Q: What surface of the target does the binder cover, and what are the starting sequences?

A: The binder, a nanobody, covers a patch of helices, strands and loops rich in aromatic side chains. The target is a SnoaL 3 domain protein of the NTF2 superfamily, from a Pseudomonadota bacterium.

Target: MRITTLILTAALSQSLLAAAPSSPEKQVSEVLDSFHKSASQAQLEPYFSHFAKDGVFIGTDVTERWTVEEFRAYVAPHFSKGKGWTYIPKDRHIAFNSNSTVAWFDENLENPKYGTARGTGVLNLQNSEWKISQYHLAFPIPNDLAGSFTDIIKSFEAKTKSLPKASR

Starting binder: QVQLQESGGGSVQAGGSLRLSCVASGSDRIIYRMDWYRQAPGKQRELVAGIDYLGITKYGDFVKGRFTISRDNAKNTVYLQMDSLKPEDTAVYYCAATIVLPIGFEEEYWGHGTQVTVSS

Numbering is sequential along each chain, not by an antibody scheme. All structures and outcomes here are computed, and none is measured in a lab. Each round modifies the incumbent, the best design so far.

Q: Is the F105W variant a stronger binder than the starting design?

A: No, it is predicted to be equivalent. In CDR3, Phe105 lies against the target's Tyr74, His78, Phe79, Lys83, Gly84 and Trp85. Tryptophan keeps these, adds Val75 and hydrogen-bonds to the backbone of Lys83 and Gly84. Either aromatic seems to suffice, and phenylalanine stays.

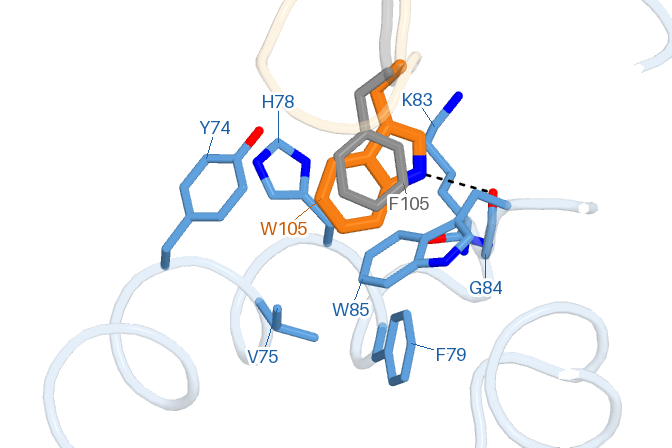
F105W near the target's Tyr74, His78 and Trp85, with the old side chain gray, the new one orange and target residues blue. These views use one predicted model apiece and draw its polar contacts as dashes; the text follows the consensus of the predictions, so the two can differ.

Q: Do R29E, Y53K and P102D together weaken or strengthen binding?

A: They weaken it greatly in the prediction, leaving no reliable placement on the target. Beforehand, Arg29 in CDR1 grazes the target's tail, Tyr53 in CDR2 meets its Phe156, and Pro102 in CDR3 rests against its Glu64, Trp66 and Tyr74. Aspartate might repel Glu64, but no substitution can be singled out.

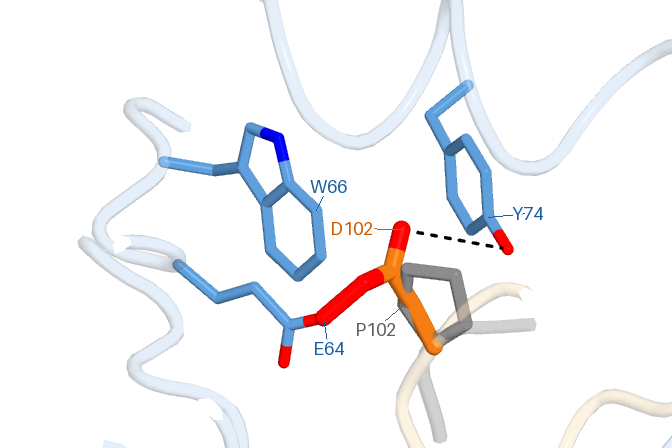
P102D with the target's Glu64, Trp66 and Tyr74.

Q: Is T57A a gain or a loss, in your view?

A: Seemingly neither; the prediction is a wash. Neither residue holds a contact from this CDR2 position. The binder's Glu106 loses its hydrogen bond to the target's Tyr114, at no apparent cost.

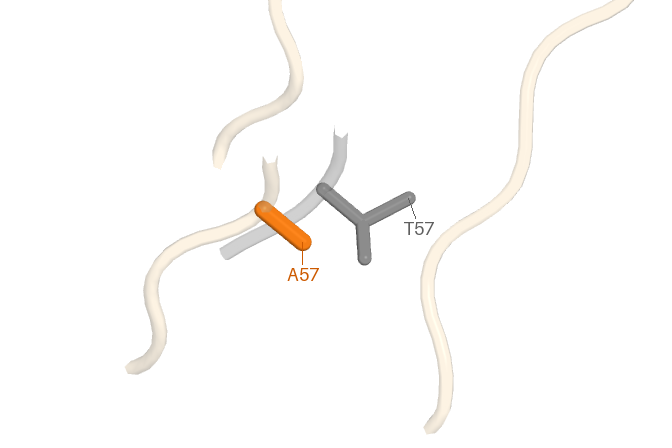
T57A, with no target residue close enough to draw.

Q: What about Y53V? Is it worth making?

A: Probably not; binding is predicted to fall. Valine still touches the target's Phe156, and the binder's Leu54 now does too. A small branched side chain probably covers that helix residue's ring less well than tyrosine does.

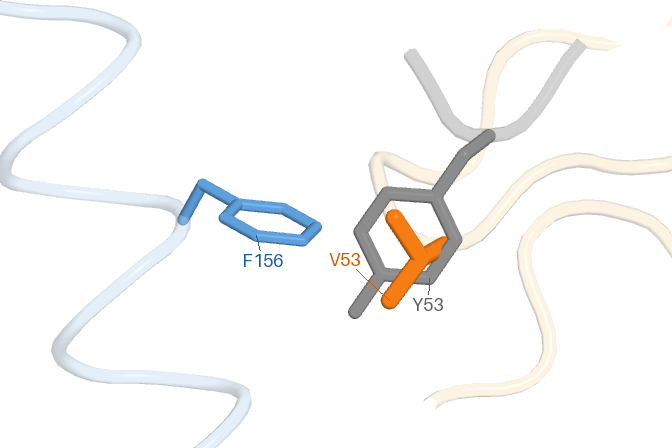
Y53V with the target's Phe156.

Q: Does the I103H variant bind more strongly than the incumbent?

A: No, the two are modelled as equivalent. Ile103 in CDR3 sits among the target's Phe57, Phe71, Trp85 and Leu137. Histidine keeps the three aromatics but loses Leu137 and a backbone hydrogen bond to the target's Tyr87. The binder's Gly104 gains one to the target's Lys113, possibly compensating, while its Phe105 and Glu106 each shed a contact.

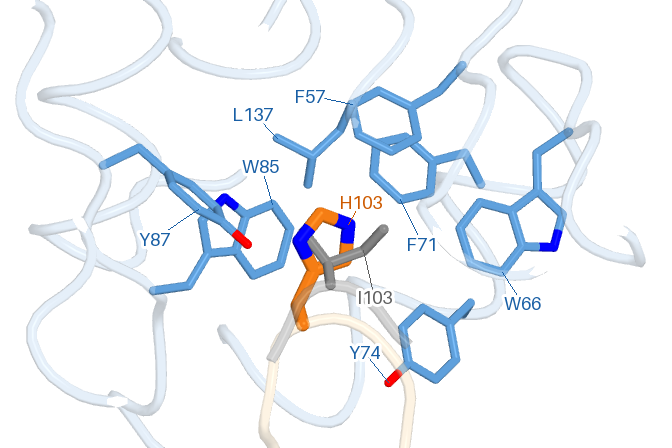
I103H among the target's Phe57, Phe71, Trp85 and Leu137.

Q: Does V100A weaken or strengthen binding?

A: It strengthens predicted binding and enters the incumbent. Val100 in CDR3 only brushes the target's Tyr114, and alanine makes no lasting contact. The binder's Phe105 also loses the target's Phe79, and its Glu106 loses the bond to Tyr114, so contacts do not explain the gain.

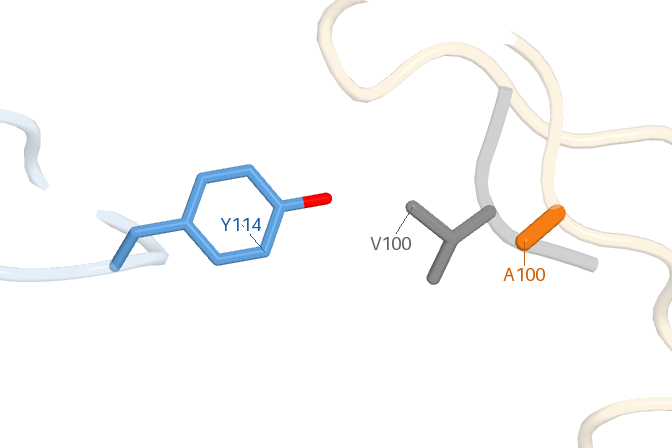
V100A with the target's Tyr114.

Q: Would you call R29K, F105W and E106V a gain or a loss?

A: A predicted loss. Lys29 gives up a faint contact with the target's tail, and Trp105 again spreads further than phenylalanine. Valine cannot keep Glu106's salt bridge from CDR3 to the target's Lys113. Since F105W alone is neutral earlier, that missing charge pair is a plausible cause, though it is not isolated.

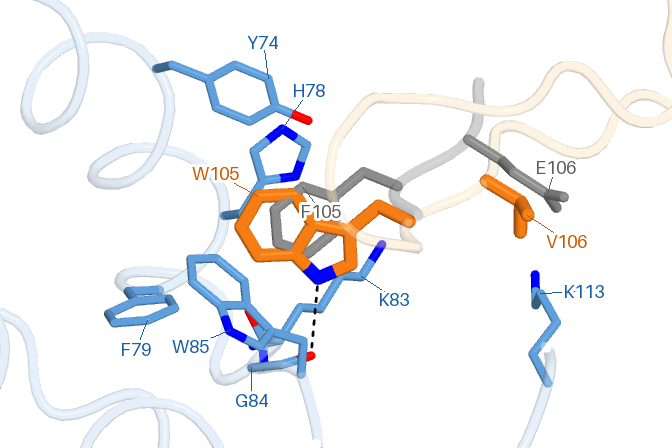
F105W and E106V with the target's His78, Trp85 and Lys113.

Q: Is I103M worth making?

A: Probably, yes. A gain is predicted, and it is carried forward. In the incumbent, Ile103 touches the target's Phe57, Trp66 and Trp85. Methionine trades Trp66 for Phe71 and Leu137, and the binder's Gly104 gains a backbone hydrogen bond to the target's Lys113. A flexible, unbranched chain may fit this hydrophobic pocket better, although isoleucine reaches the same residues in the starting design.

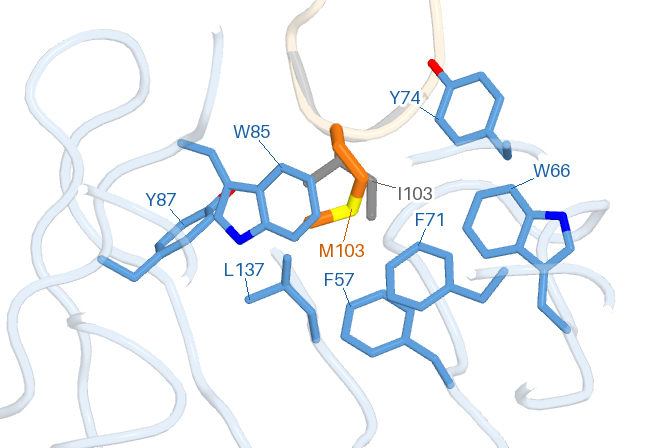
I103M among the target's Phe57, Phe71, Trp85 and Leu137.

Q: With Y53K, L54S and F105I, is the binder stronger?

A: No, it is predicted to be far weaker, and it shifts on the target. Lys53 still meets the target's Phe156, but Ser54 loses leucine's contact with Ile152, and Ile105 keeps only Lys83 and Trp85. The binder's Ile30 and Met103 also lose contacts. Reduced hydrophobic packing in both CDR2 and CDR3 is a likely cause.

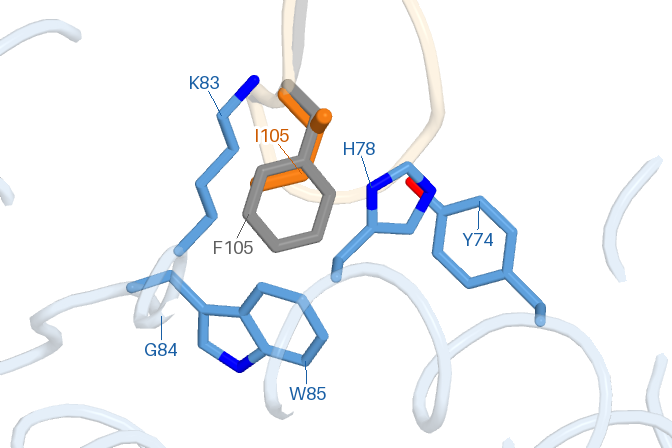
F105I with the target's Tyr74, His78, Lys83 and Trp85.

Q: Do I30A, M34F and D52K weaken or strengthen binding?

A: They are predicted to strengthen it, and all three join the incumbent. In CDR1, Ala30 keeps the target's Phe156 but loses Thr160. Binder positions 34 in CDR1 and 52 in CDR2 have no stable target contact before or after. The contacts leave the gain unexplained, and the credit cannot be divided.

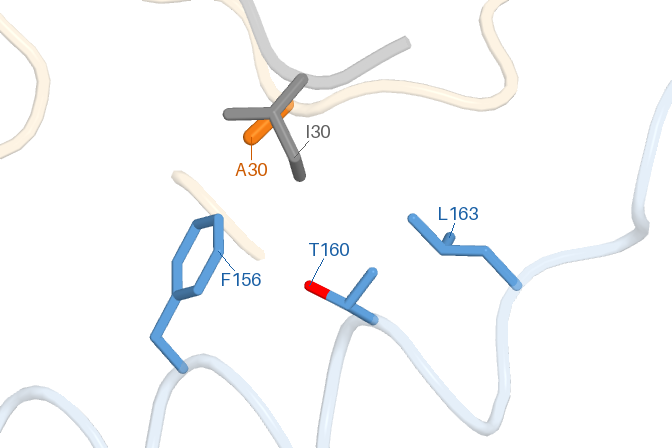
I30A with the target's Phe156, Thr160 and Leu163.

Q: Is L101Q a gain or a loss?

A: Apparently neither, as modelled. Leu101 in CDR3 skims the target's Tyr74 and His78, and glutamine skims only Tyr74. So marginal a position seems to accept a polar residue.

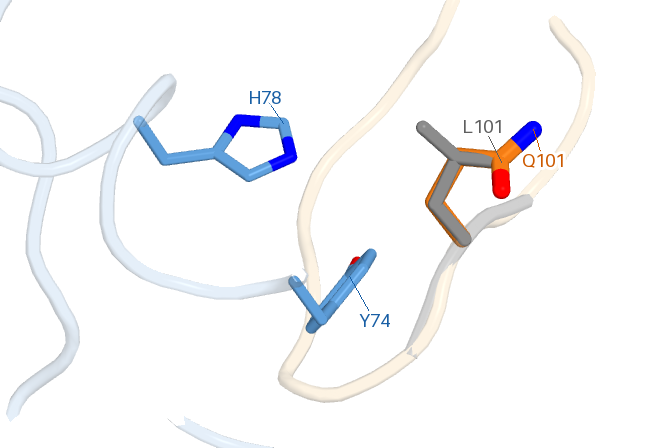
L101Q with the target's Tyr74 and His78.

Q: Is there a case for Y32A?

A: Not for binding; no change is expected. Tyr32 in CDR1 has only a glancing contact with the target's Lys113, which alanine gives up. This ring apparently contributes little.

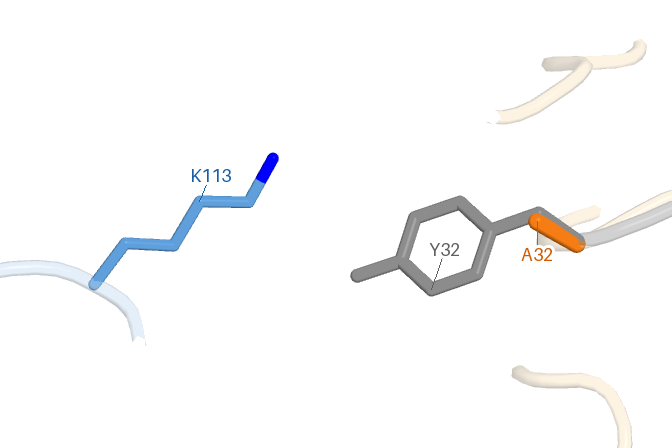
Y32A with the target's Lys113.

Q: Is a variant with Y32L, Y53N and F105V stronger than the incumbent?

A: No, far weaker by prediction. Leu32 loses the light touch on the target's Lys113. Both Asn53 and the binder's Ala30 let go of the target's Phe156, and Val105 keeps only His78 and Trp85. Because position 32 tolerates alanine, losing the rings at 53 and 105 probably matters more.

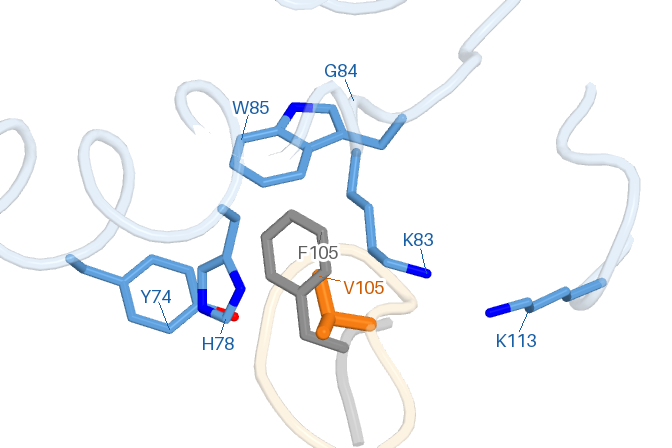
F105V with the target's Tyr74, His78 and Trp85.

Q: Does D28T weaken or strengthen binding?

A: Neither; predicted binding is steady. Asp28 in CDR1 just reaches the target's Leu163, and threonine holds no contact, suggesting that little depends on this edge.

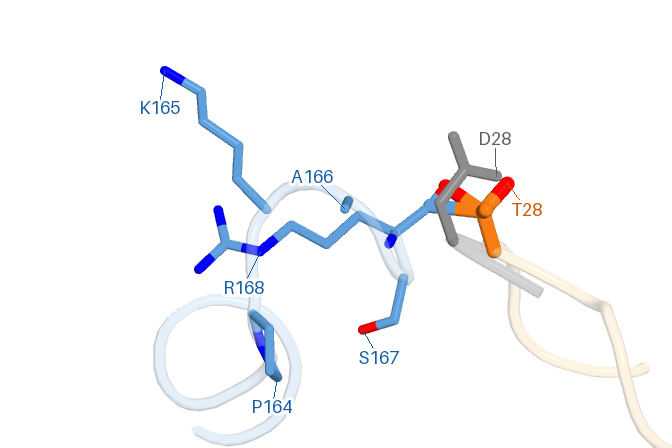
D28T near the target's Pro164 to Arg168.

Q: On the present incumbent, is F105W a gain or a loss?

A: It looks like a wash in the prediction. Tryptophan adds the target's Val75 and Phe79 and a hydrogen bond to the Lys83 backbone. Again, extra contacts bring no evident benefit.

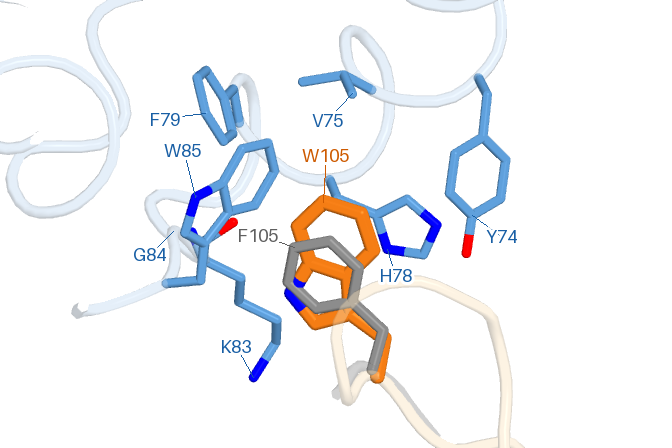
F105W with the target's Val75, Phe79, Lys83 and Trp85.

Q: Would L54I be worthwhile?

A: Not for binding, which is expected to hold level. Leu54 in CDR2 presses against the target's Ile152, whereas isoleucine only grazes it. A close fit here seems dispensable.

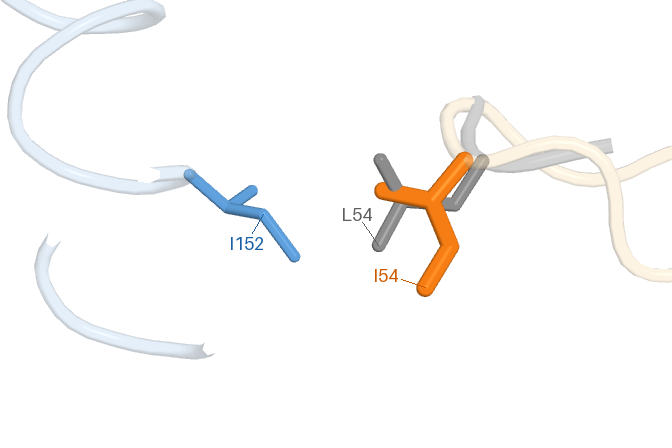
L54I with the target's Ile152.

Q: Do D28T, K52T and M103G make a stronger binder?

A: No, a much weaker one is predicted. Thr28 brushes the target's Ser167, and position 52 stays out of contact. Glycine has no side chain to fill Met103's pocket among the target's Phe57, Phe71, Trp85 and Leu137, and the binder's Gly104 loses its bond to Lys113. With D28T neutral alone, the emptied pocket is the likeliest cause, though K52T may contribute.

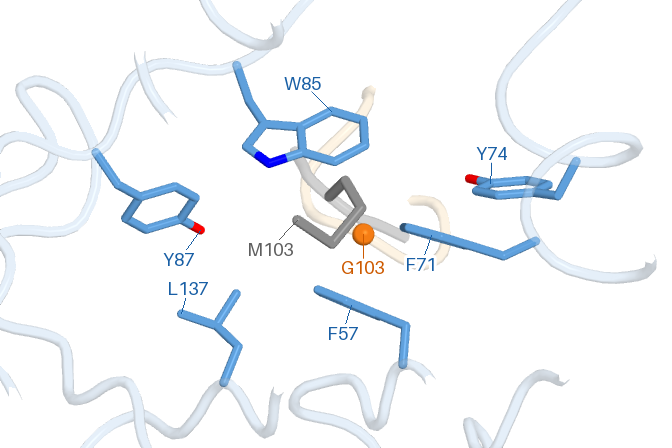
M103G among the target's Phe57, Phe71, Trp85 and Leu137.

Q: Which design is best overall?

A: The one carrying I30A, M34F, D52K, V100A and I103M. It is predicted to bind far better than the start, with a confidently modelled interface.

Final binder: QVQLQESGGGSVQAGGSLRLSCVASGSDRAIYRFDWYRQAPGKQRELVAGIKYLGITKYGDFVKGRFTISRDNAKNTVYLQMDSLKPEDTAVYYCAATIALPMGFEEEYWGHGTQVTVSS

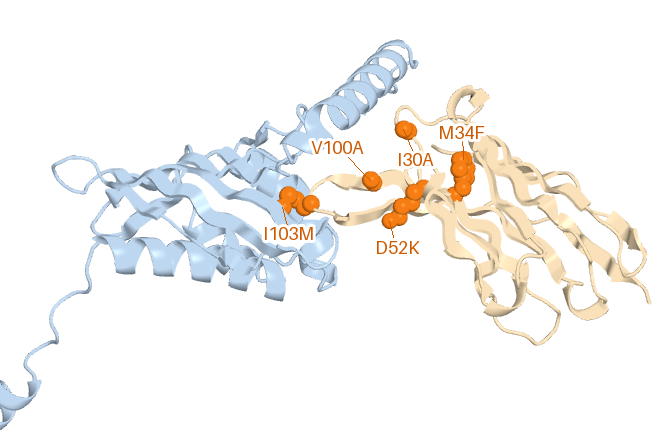
The final complex, with the target pale blue, the binder pale orange and side chains that differ from the start as orange spheres.

Q: What does this target want from a binder?

A: The predictions favor a CDR3 that packs into its aromatic patch. Binder position 103 does best with methionine among the target's Phe57, Phe71, Trp85 and Leu137, and position 105 suits phenylalanine or tryptophan against Tyr74, His78 and Trp85. Beside them, the binder's Pro102 rests on the target's Trp66 and Tyr74, while its Gly104 backbone and acidic Glu106 hold the target's Lys113.

At the second patch, the predictions favor tyrosine at binder position 53 against the target's Phe156, with leucine or isoleucine at 54 near Ile152. Alanine is preferred to valine at 100, and the substitutions at 30, 34 and 52 are supported only as a set.

They argue against valine at 53. Shrinking 103 or 105, putting aspartate at 102 and removing the charge at 106 also look unfavorable, although that evidence comes only from combined substitutions.